The binder covers a patch of its target, a toxin-antitoxin system protein from Neisseria, that takes in one face of a helix, neighbouring strands and several loops.

Target sequence: MTHNSKQAERQRRYEKRIATIQASKYGLMNNSKWAKIFRLITEYTGVVEARAKILGDEYLYSMKLEIYADTLSSSESYSTNLRGYTADGMAGPLKLAEIEYIIVTLPPNIDHETLLLIIHQSGQYEIEIQADTLIVYGWK

The binder is a nanobody, numbered sequentially along its chain, and it starts as: EVQLVESGGGLVQTGDSLRLSCAASGSISDLGPMAWFRQAPGKQRELVARVFEPRPDYYADFAKVRFTISRDTAKQTVYLQMSSLRPEDTAVYYCAVSRDRRDYWGQGTQVTVSS

Predicted structure:
Amino acid sequence: MTHNSKQAERQRRYEKRIATIQASKYGLMNNSKWAKIFRLITEYTGVVEARAKILGDEYLYSMKLEIYADTLSSSESYSTNLRGYTADGMAGPLKLAEIEYIIVTLPPNIDHETLLLIIHQSGQYEIEIQADTLIVYGWK
Amino acid sequence: EVQLVESGGGLVQTGDSLRLSCAASGSISDLGPMAWFRQAPGKQRELVARVFEPRPDYYADFAKVRFTISRDTAKQTVYLQMSSLRPEDTAVYYCAVSRDRRDYWGQGTQVTVSS
């Protein structure tokens, strides 16, 4: 049983560290805006994966451009969900509020100006494109 | 290049425990997250657990109570301690690791849990 206590303590320390970093930065996204831009990117470009930079972490995590779906259907019991998380990737679900930025590699056939226009028509986003890479910021 | 070798699978009875091991070799400095996945016949591959400090360990709901992931960084080996095994845990278990935006997979080890 000490395993569950140890895990809970690690989770609390992690959350404190993240909150401290967040207090020193400007939040640019919410869960709804992440969901919208994931959909826009996947529908326009066909790209379904990205890399995420998480606050306080130097590693670029592989992620799906998809919000975590409830694993239980409407015909079964509900679980406490992972609302505000990405779908399962190699690193497990990632919490949207912790994403500093994502990096999407664009196929060569994608018109960058058209993509930017589509994104900005849907809302206010902090984004940039460098070469074949789209960057979407969650915090600055 | 990273090579992963799983071991520790086998046939066990309901309620038994098993410990799976996965040894990484090759170009193994700067490895990213290491994880266990499983795939039962006719089902999609699913994440079981993942370890990568400083993030907390991740467990799928079915694994949170009964399974423990751990990593020996000196040996670059990841373990999955499985307890209270059930027939629905029957699957091929795969070890995986990320490095340099690539994912590497082992060949899998079969775990079969009989009634």
């Amino acid at each position: 049983m000490t395993h569950n206590s140890k895990q809970a303590e690690r989770q609390r320390r992690y959350e404190k560290r993240i909150a401290t970093i967040q207090a020193s930065k400007y939040g640019l996204m919410n869960n709804s805006k992440w969901a919208k831009i994931f959909r826009l990117i996947t529908e326009y470009t066909g790209v379904v994966e990205a890399r995420a930079k998480i606050l306080g972490d130097e590693y670029l995590y592989s992620m799906k451009l998809e919000i975590y779906a409830d694993t239980l259907s409407s015909s079964e019991s509900y679980s406490t969900n992972l609302r505000g998380y990405t779908a399962d990737g190699m690193a497990g679900p990632l919490k949207l509020a912790e994403i500093e930025y994502i990096i999407v590699t664009l196929p060569p056939n994608i018109d960058h100006e058209t993509l930017l226009l589509i994104i900005h028509q849907s809302g206010q986003y902090e984004i940039e494109i460098q070469a074949d890479t789209l960057i979407v910021y969650g915090w600055k | 290049e990273v090579q992963l070798v799983e071991s520790g699978g086998g046939l066990v009875q309901t309620g038994d425990s098993l410990r799976l091991s996965c040894a990484a070799s090759g170009s193994i400095s700067d490895l990213g997250p290491m994880a266990w996945f499983r795939q039962a016949p006719g089902k999609q591959r699913e994440l079981v657990a993942r370890v990568f400090e400083p993030r907390p360990d991740y467990y799928a709901d079915f694994a949170k109570v009964r399974f423990t992931i751990s990593r020996d960084t000196a040996k670059q080996t990841v373990y999955l301690q499985m307890s209270s095994l059930r027939p629905e845990d029957t699957a091929v278990y795969y070890c995986a690791v990320s490095r340099d935006r690539r994912d590497y997979w082992g060949q899998g080890t079969q775990v079969t849990v009989s009634s």

All structures and binding changes here come from a computer model's assessment of predicted interfaces, not from measurement. Edited residues are always the binder's. Each trial is compared with the working design, the best so far.

In the starting design, which has no reliable pose, CDR3 residue S98 has no assignable contacts. Tighter or looser binding after S98D?

Prediction: Tighter. D98 forms a salt bridge with target R51 and hydrogen-bonds to target Y59 through both backbone and side chain. The charge pairing probably helps anchor the loop. S98D enters the working design.

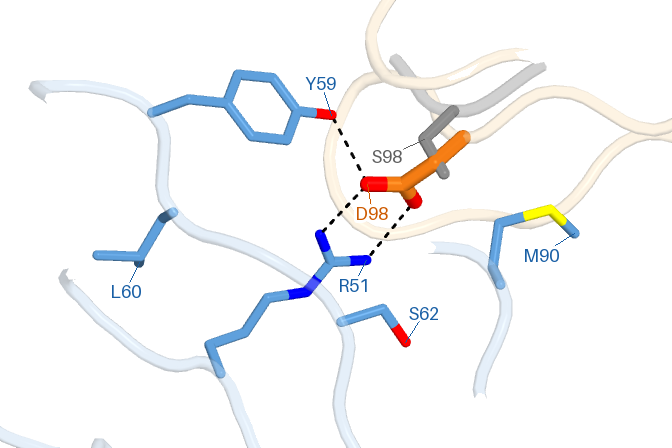
S98D near target R51, Y59 and S62, with the old side chain gray, the new one orange and target residues blue. The close-ups each come from a single predicted structure, whose polar contacts are dashed; some don't hold up in repeat predictions, and the text doesn't count them.

R50 in CDR2 rests on target A91 and hydrogen-bonds to its backbone, while V97 in CDR3 grazes target M90. Is binding diminished in the R50L+V97W variant?

Prediction: Yes, greatly, and the binder no longer docks convincingly. Leucine cannot make arginine's side-chain hydrogen bond, and tryptophan may be too bulky; either could be responsible.

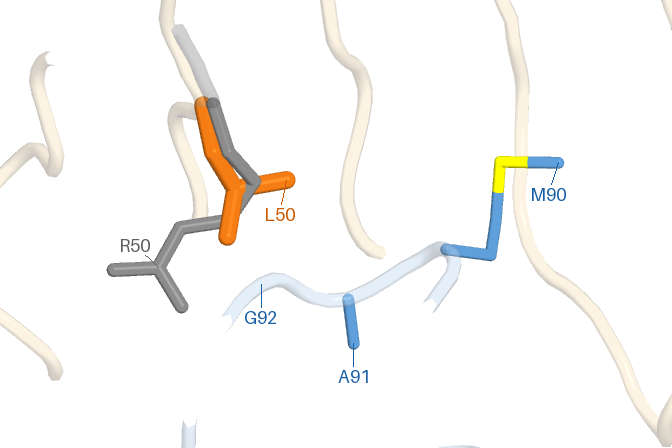
R50L beside target M90, A91 and G92.

In CDR2, E53 brushes target R10. R55 makes a backbone hydrogen bond to that residue, hydrogen-bonds to target Y14 and lies against target Y61. Should E53G+R55S bind worse than the working design?

Prediction: Yes, much worse, with no dependable pose. Shrinking both residues plausibly removes support from the loop facing the helix.

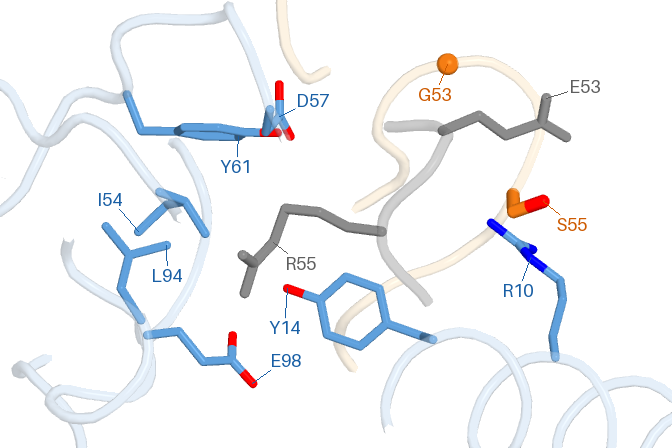
E53G and R55S, overlaid on the earlier pose, with target R10, Y14 and Y61.

E53 and R55 thus still face target R10, Y14 and Y61. Is E53D+R55M a favourable change?

Prediction: Yes, favourable. D53 still only brushes target R10. M55 keeps the backbone bond, gives up the hydrogen bond to target Y14 and packs against target Y61 and L94. A long nonpolar side chain may suit these neighbours, though the edits are not tested separately. Both are kept.

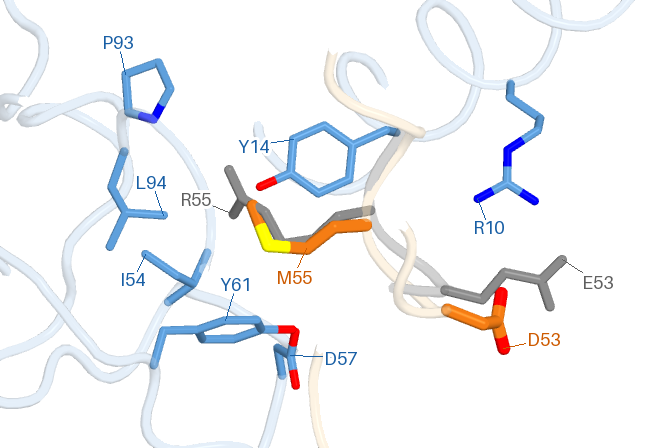
E53D and R55M near target R10, Y14, Y61 and L94.

G32 in CDR1 lightly touches target Y59. Does G32N leave binding increased, decreased or unchanged?

Prediction: Sharply decreased, and the pose becomes uncertain. So slight a contact explains little; the loop may need glycine's small size or backbone freedom.

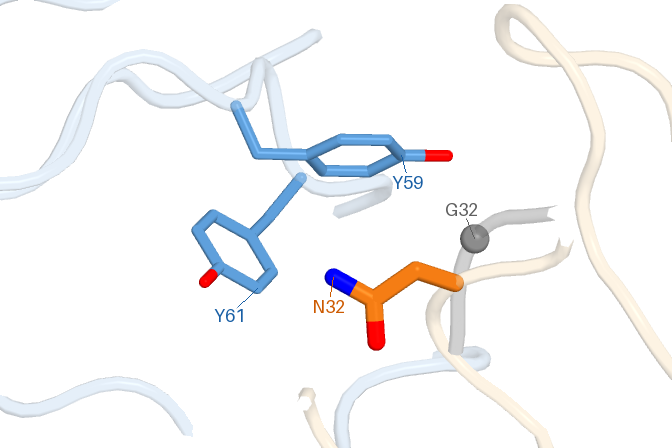
G32N, overlaid on the earlier pose, with target Y59 and Y61.

F52 in CDR2 packs against target Y59 and Y61. In CDR3, R99 has no lasting contact, R101 lies against target R51, and D103 against target M90. Could F52V+R99A+R101L+D103E boost affinity?

Prediction: Yes, substantially. V52 retains target Y61, and A99 makes a backbone hydrogen bond to target Y59. L101 bonds through its backbone to target R51 and Y59 and packs on target Y59 and L60. E103 keeps target M90 and hydrogen-bonds to target S62, despite the like charge of nearby target E49. Removing positive charge near target R51 may let CDR3 settle, but no single edit can be credited. All four carry forward.

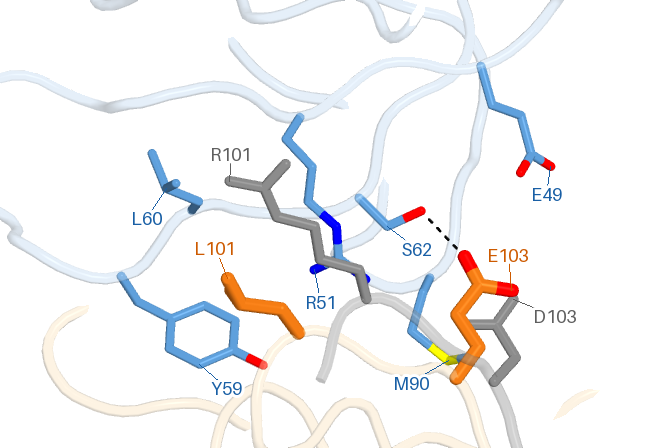
R101L and D103E among target E49, R51, Y59, L60, S62 and M90.

L31 in CDR1 grazes target Y59, and R102 in CDR3 grazes target R51. M55 meets target R10, Y14 and Y61, and E103 meets target S62 and M90. Tighter or looser binding after L31I+M55R+R102V+E103D?

Prediction: Much looser. R55 regains its hydrogen bond to target Y14 and D103 adds a salt bridge with target R51, but A99 loses its backbone bond and P54 its packing on target R17. New polar contacts apparently need not mean a better overall fit.

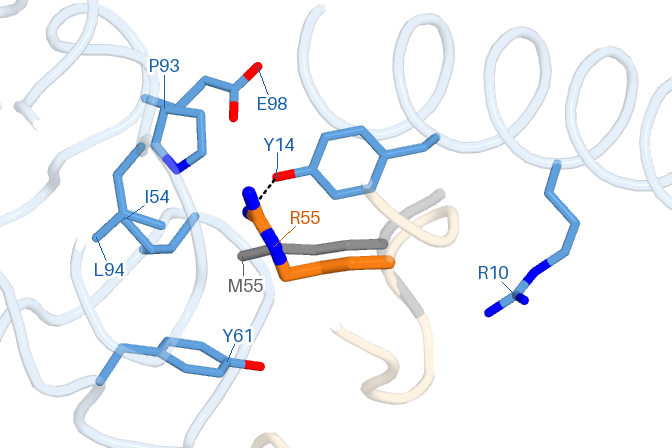
M55R near target R10, Y14 and Y61.

P33 in CDR1 nestles against target Y59, Y61, M90 and A91, and R50 hydrogen-bonds to the last of these. Is binding diminished in the P33A+R50Y variant?

Prediction: Yes, severely. A33 reaches only target A91. Y50 spreads along target A91, G92 and P93, but the framework loses contact with target M90 and T80. The gains seem not to repay the losses.

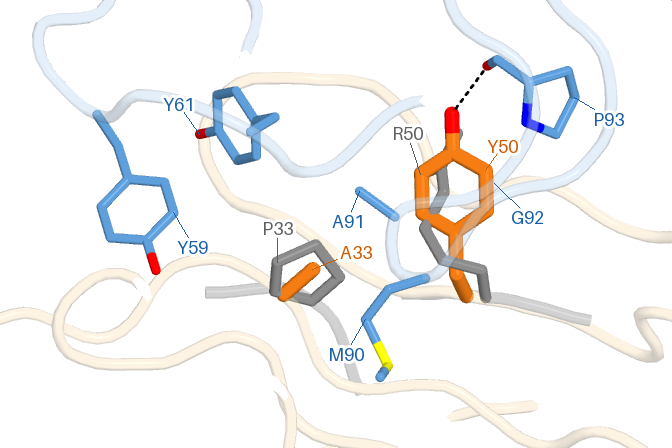
P33A and R50Y with target Y59, Y61, M90, A91 and P93.

V52 sits against target Y61. Should the V52W variant bind worse than the working design?

Prediction: Yes, worse. W52 touches both target Y59 and Y61 and hydrogen-bonds to the latter, yet D53 loses a salt bridge it has with target R10 in the working design. The large ring probably nudges CDR2 out of place.

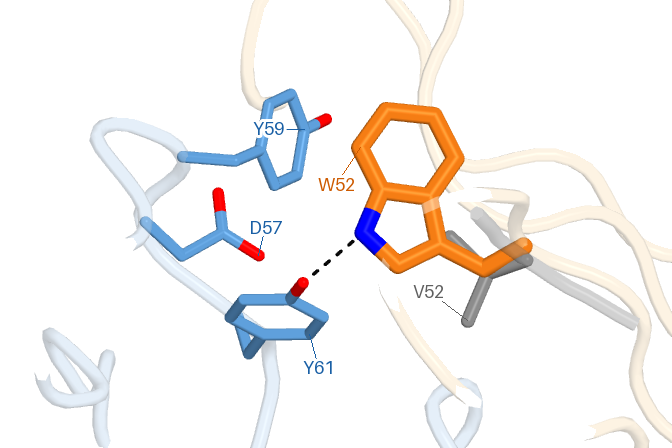
V52W beside target D57, Y59 and Y61.

D30 in CDR1 leans on target Y59. Would you call D30E favourable for binding?

Prediction: Neutral, neither favourable nor harmful. E30 keeps the same charge and the same contact, so the extra length seems tolerated. The working design retains D30.

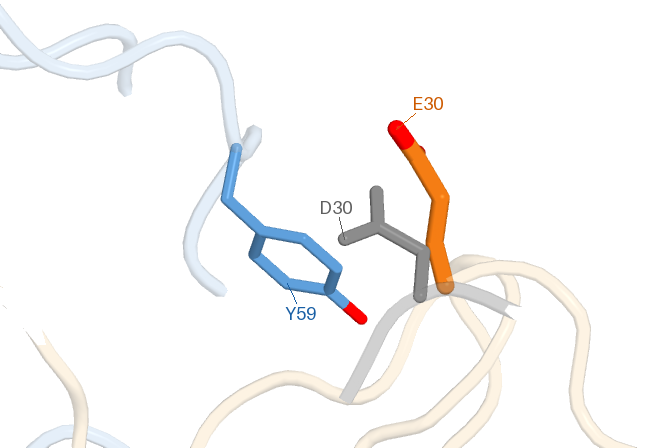
D30E next to target Y59.

In CDR2, P54 packs on target R17. Binder D57 forms a salt bridge with target R10, and packs on target Q7 while making a backbone hydrogen bond to it. Is binding increased, decreased or unchanged by P54L+D57P?

Prediction: Essentially unchanged. Binder positions 53 and 57 both lose their salt bridges, but P57 packs on target R10, and L54 gains a backbone bond to target R17 and packing on target D57. These may offset the losses. Neither edit is kept.

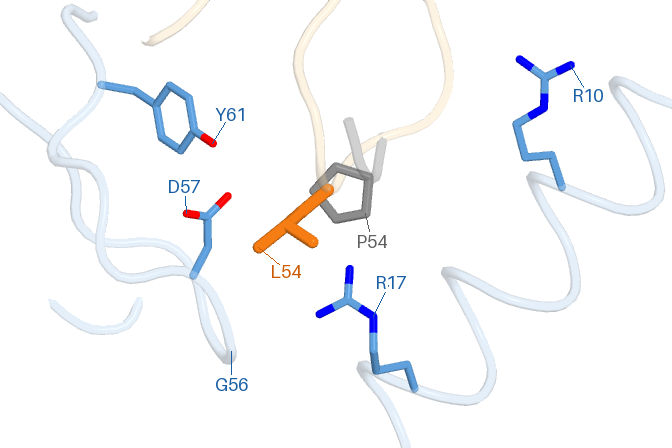
P54L near target R10, R17 and D57.

G32 skims target Y59, while binder D57 engages target Q7 and R10. Could G32V+D57L boost affinity?

Prediction: No, it likely reduces it greatly. V32 adds no real contact, and L57 keeps only packing on target Q7. Both the lost polar bonds and the replacement of glycine could contribute.

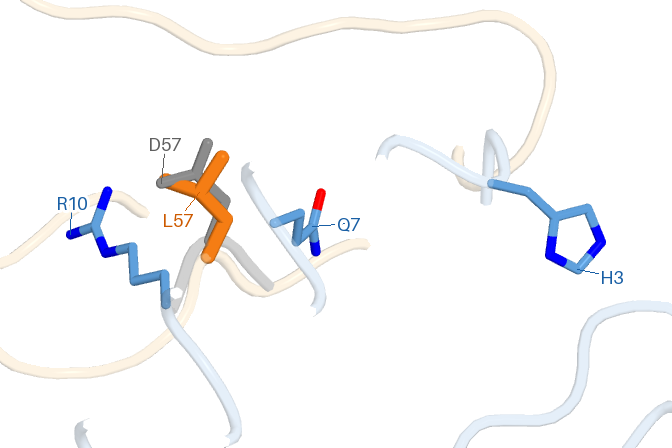
D57L facing target H3, Q7 and R10.

D30 touches target Y59, A35 in CDR1 grazes target M90, and Y58 in CDR2 packs on target P93. L101 engages target R51, Y59 and L60. Tighter or looser binding after D30L+A35R+Y58L+L101V?

Prediction: Far looser, and the pose shifts. L30 keeps its contact, R35 hydrogen-bonds to the backbone of target G89 and M90, and L58 adds target L82 and Y85. V101, however, loses leucine's backbone bonds and scarcely reaches its partners. Loosening of CDR3 is one plausible cause among several.

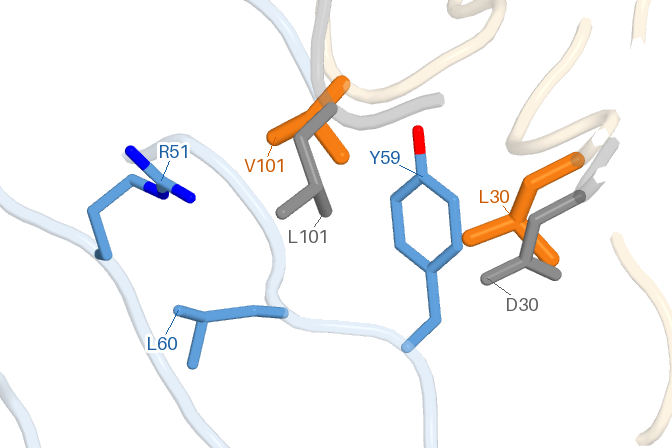
D30L and L101V with target R51, Y59 and L60.

The binder's own Y59, in CDR2, only just reaches target H3. Is binding diminished in the Y59I variant?

Prediction: No, it stays about level. I59 has no lasting target contact, suggesting that this position contributes little. The edit is not adopted.

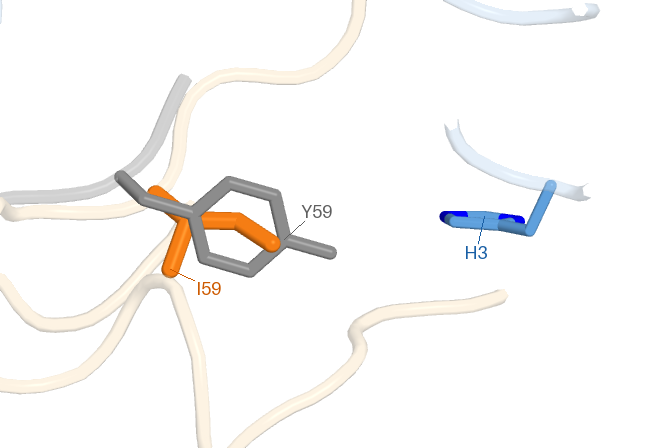
Binder Y59I near target H3.

Binder D57 still contacts target Q7 and pairs with target R10. Should D57G bind worse than the working design?

Prediction: Yes, worse. G57 preserves the backbone bond to target Q7 but loses the packing and the salt bridge. Unlike the earlier proline, glycine offers target R10 nothing in exchange, which may explain the cost.

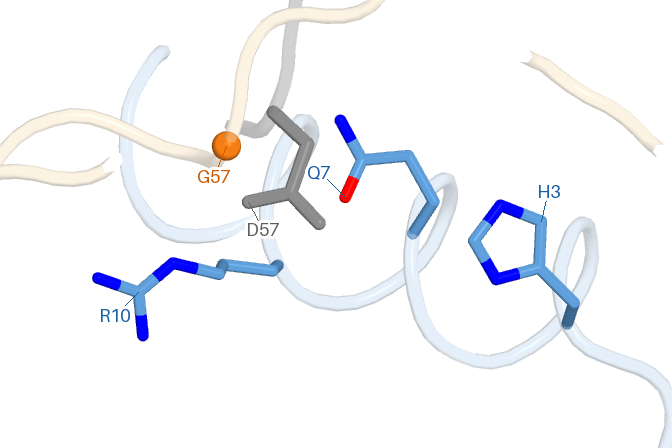
Binder D57G facing target H3, Q7 and R10.

D30 and, faintly, CDR3 residue D100 touch target Y59. D98 engages target R51 and Y59, and E103 target S62 and M90. Is D30G+D98E+D100Y+E103D favourable?

Prediction: No, strongly unfavourable, with no trustworthy pose. D98E and E103D preserve charge but alter reach, which could upset the CDR3 hydrogen bonds. The other two edits may share the blame.

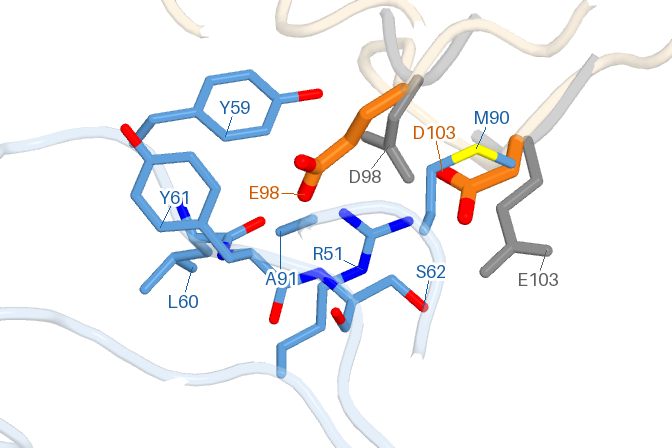
D98E and E103D, overlaid on the earlier pose, with target R51, Y59, S62 and M90.

P33 packs on target Y59, Y61, M90 and A91, P54 on target R17, and Y58 on target P93, while D98 pairs with target R51. Does P33V+P54V+Y58A+D98S leave binding increased, decreased or unchanged?

Prediction: Greatly decreased, and the model cannot place the binder reliably. Reversing the helpful S98D is a likely contributor, as is altering packing in two other loops.

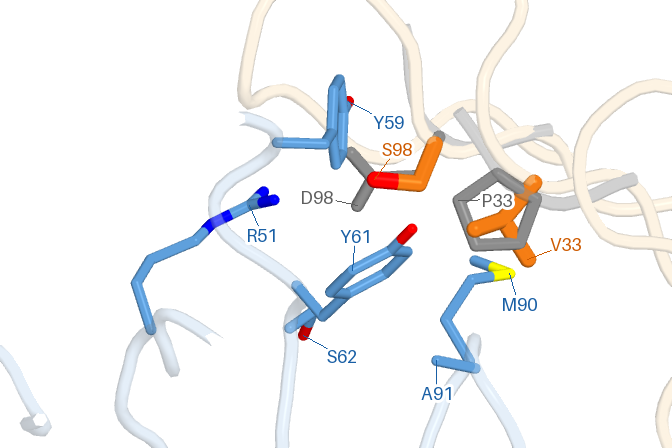
P33V and D98S, overlaid on the earlier pose, with target R51, Y59, Y61 and M90.

G32 and D100 graze target Y59, V52 packs on target Y61, and binder Y59 brushes target H3. Could G32I+V52Y+Y59N+D100M boost affinity?

Prediction: No, it likely weakens it considerably. Y52 gains a hydrogen bond to target D57, but I32, N59 and M100 make no lasting contacts, and D30 leaves target Y59. The result echoes earlier losses from replacing G32 or enlarging V52.

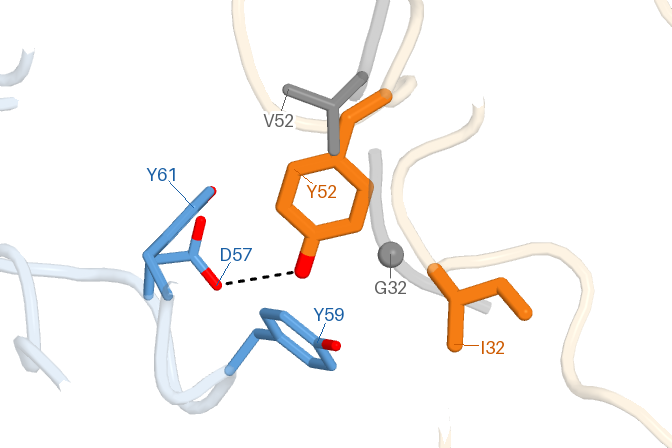
G32I and V52Y near target D57, Y59 and Y61.

The best design overall combines F52V+E53D+R55M+S98D+R99A+R101L+D103E. It has a confidently modelled interface and is predicted to bind far better than the start.

Final sequence: EVQLVESGGGLVQTGDSLRLSCAASGSISDLGPMAWFRQAPGKQRELVARVVDPMPDYYADFAKVRFTISRDTAKQTVYLQMSSLRPEDTAVYYCAVDADLREYWGQGTQVTVSS

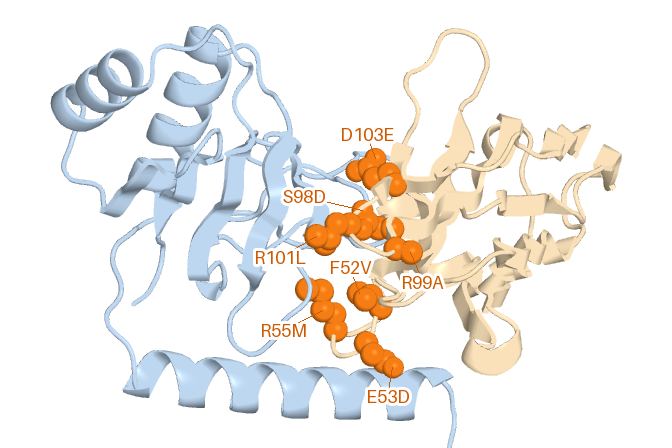
The final complex, with the target pale blue, the binder pale orange and side chains that differ from the start as orange spheres.

For this target, the predictions favour a CDR3 that lies along target R51, Y59, L60 and S62. Aspartate at binder position 98 has the most direct support, with A99, L101 and E103 favoured as part of a group. In CDR2, they favour compact V52 and long, nonpolar M55 against target Y61, and acidic D53 and D57 facing target R10, although proline at 57 is tolerated alongside L54. Binder P33, R50 and framework F37 and W105 pack on the loop carrying target M90 and A91, while binder D61 and K64 hydrogen-bond to target T80.

Binder positions 30 and 59 accept at least modest substitutions. The predictions argue against replacing G32, putting a large ring at 52 or stripping the side chain from 57, and, less directly, against changing P33 or R50. Several variants gain contacts yet fare worse, so a new contact appears useful only if the surrounding fit survives.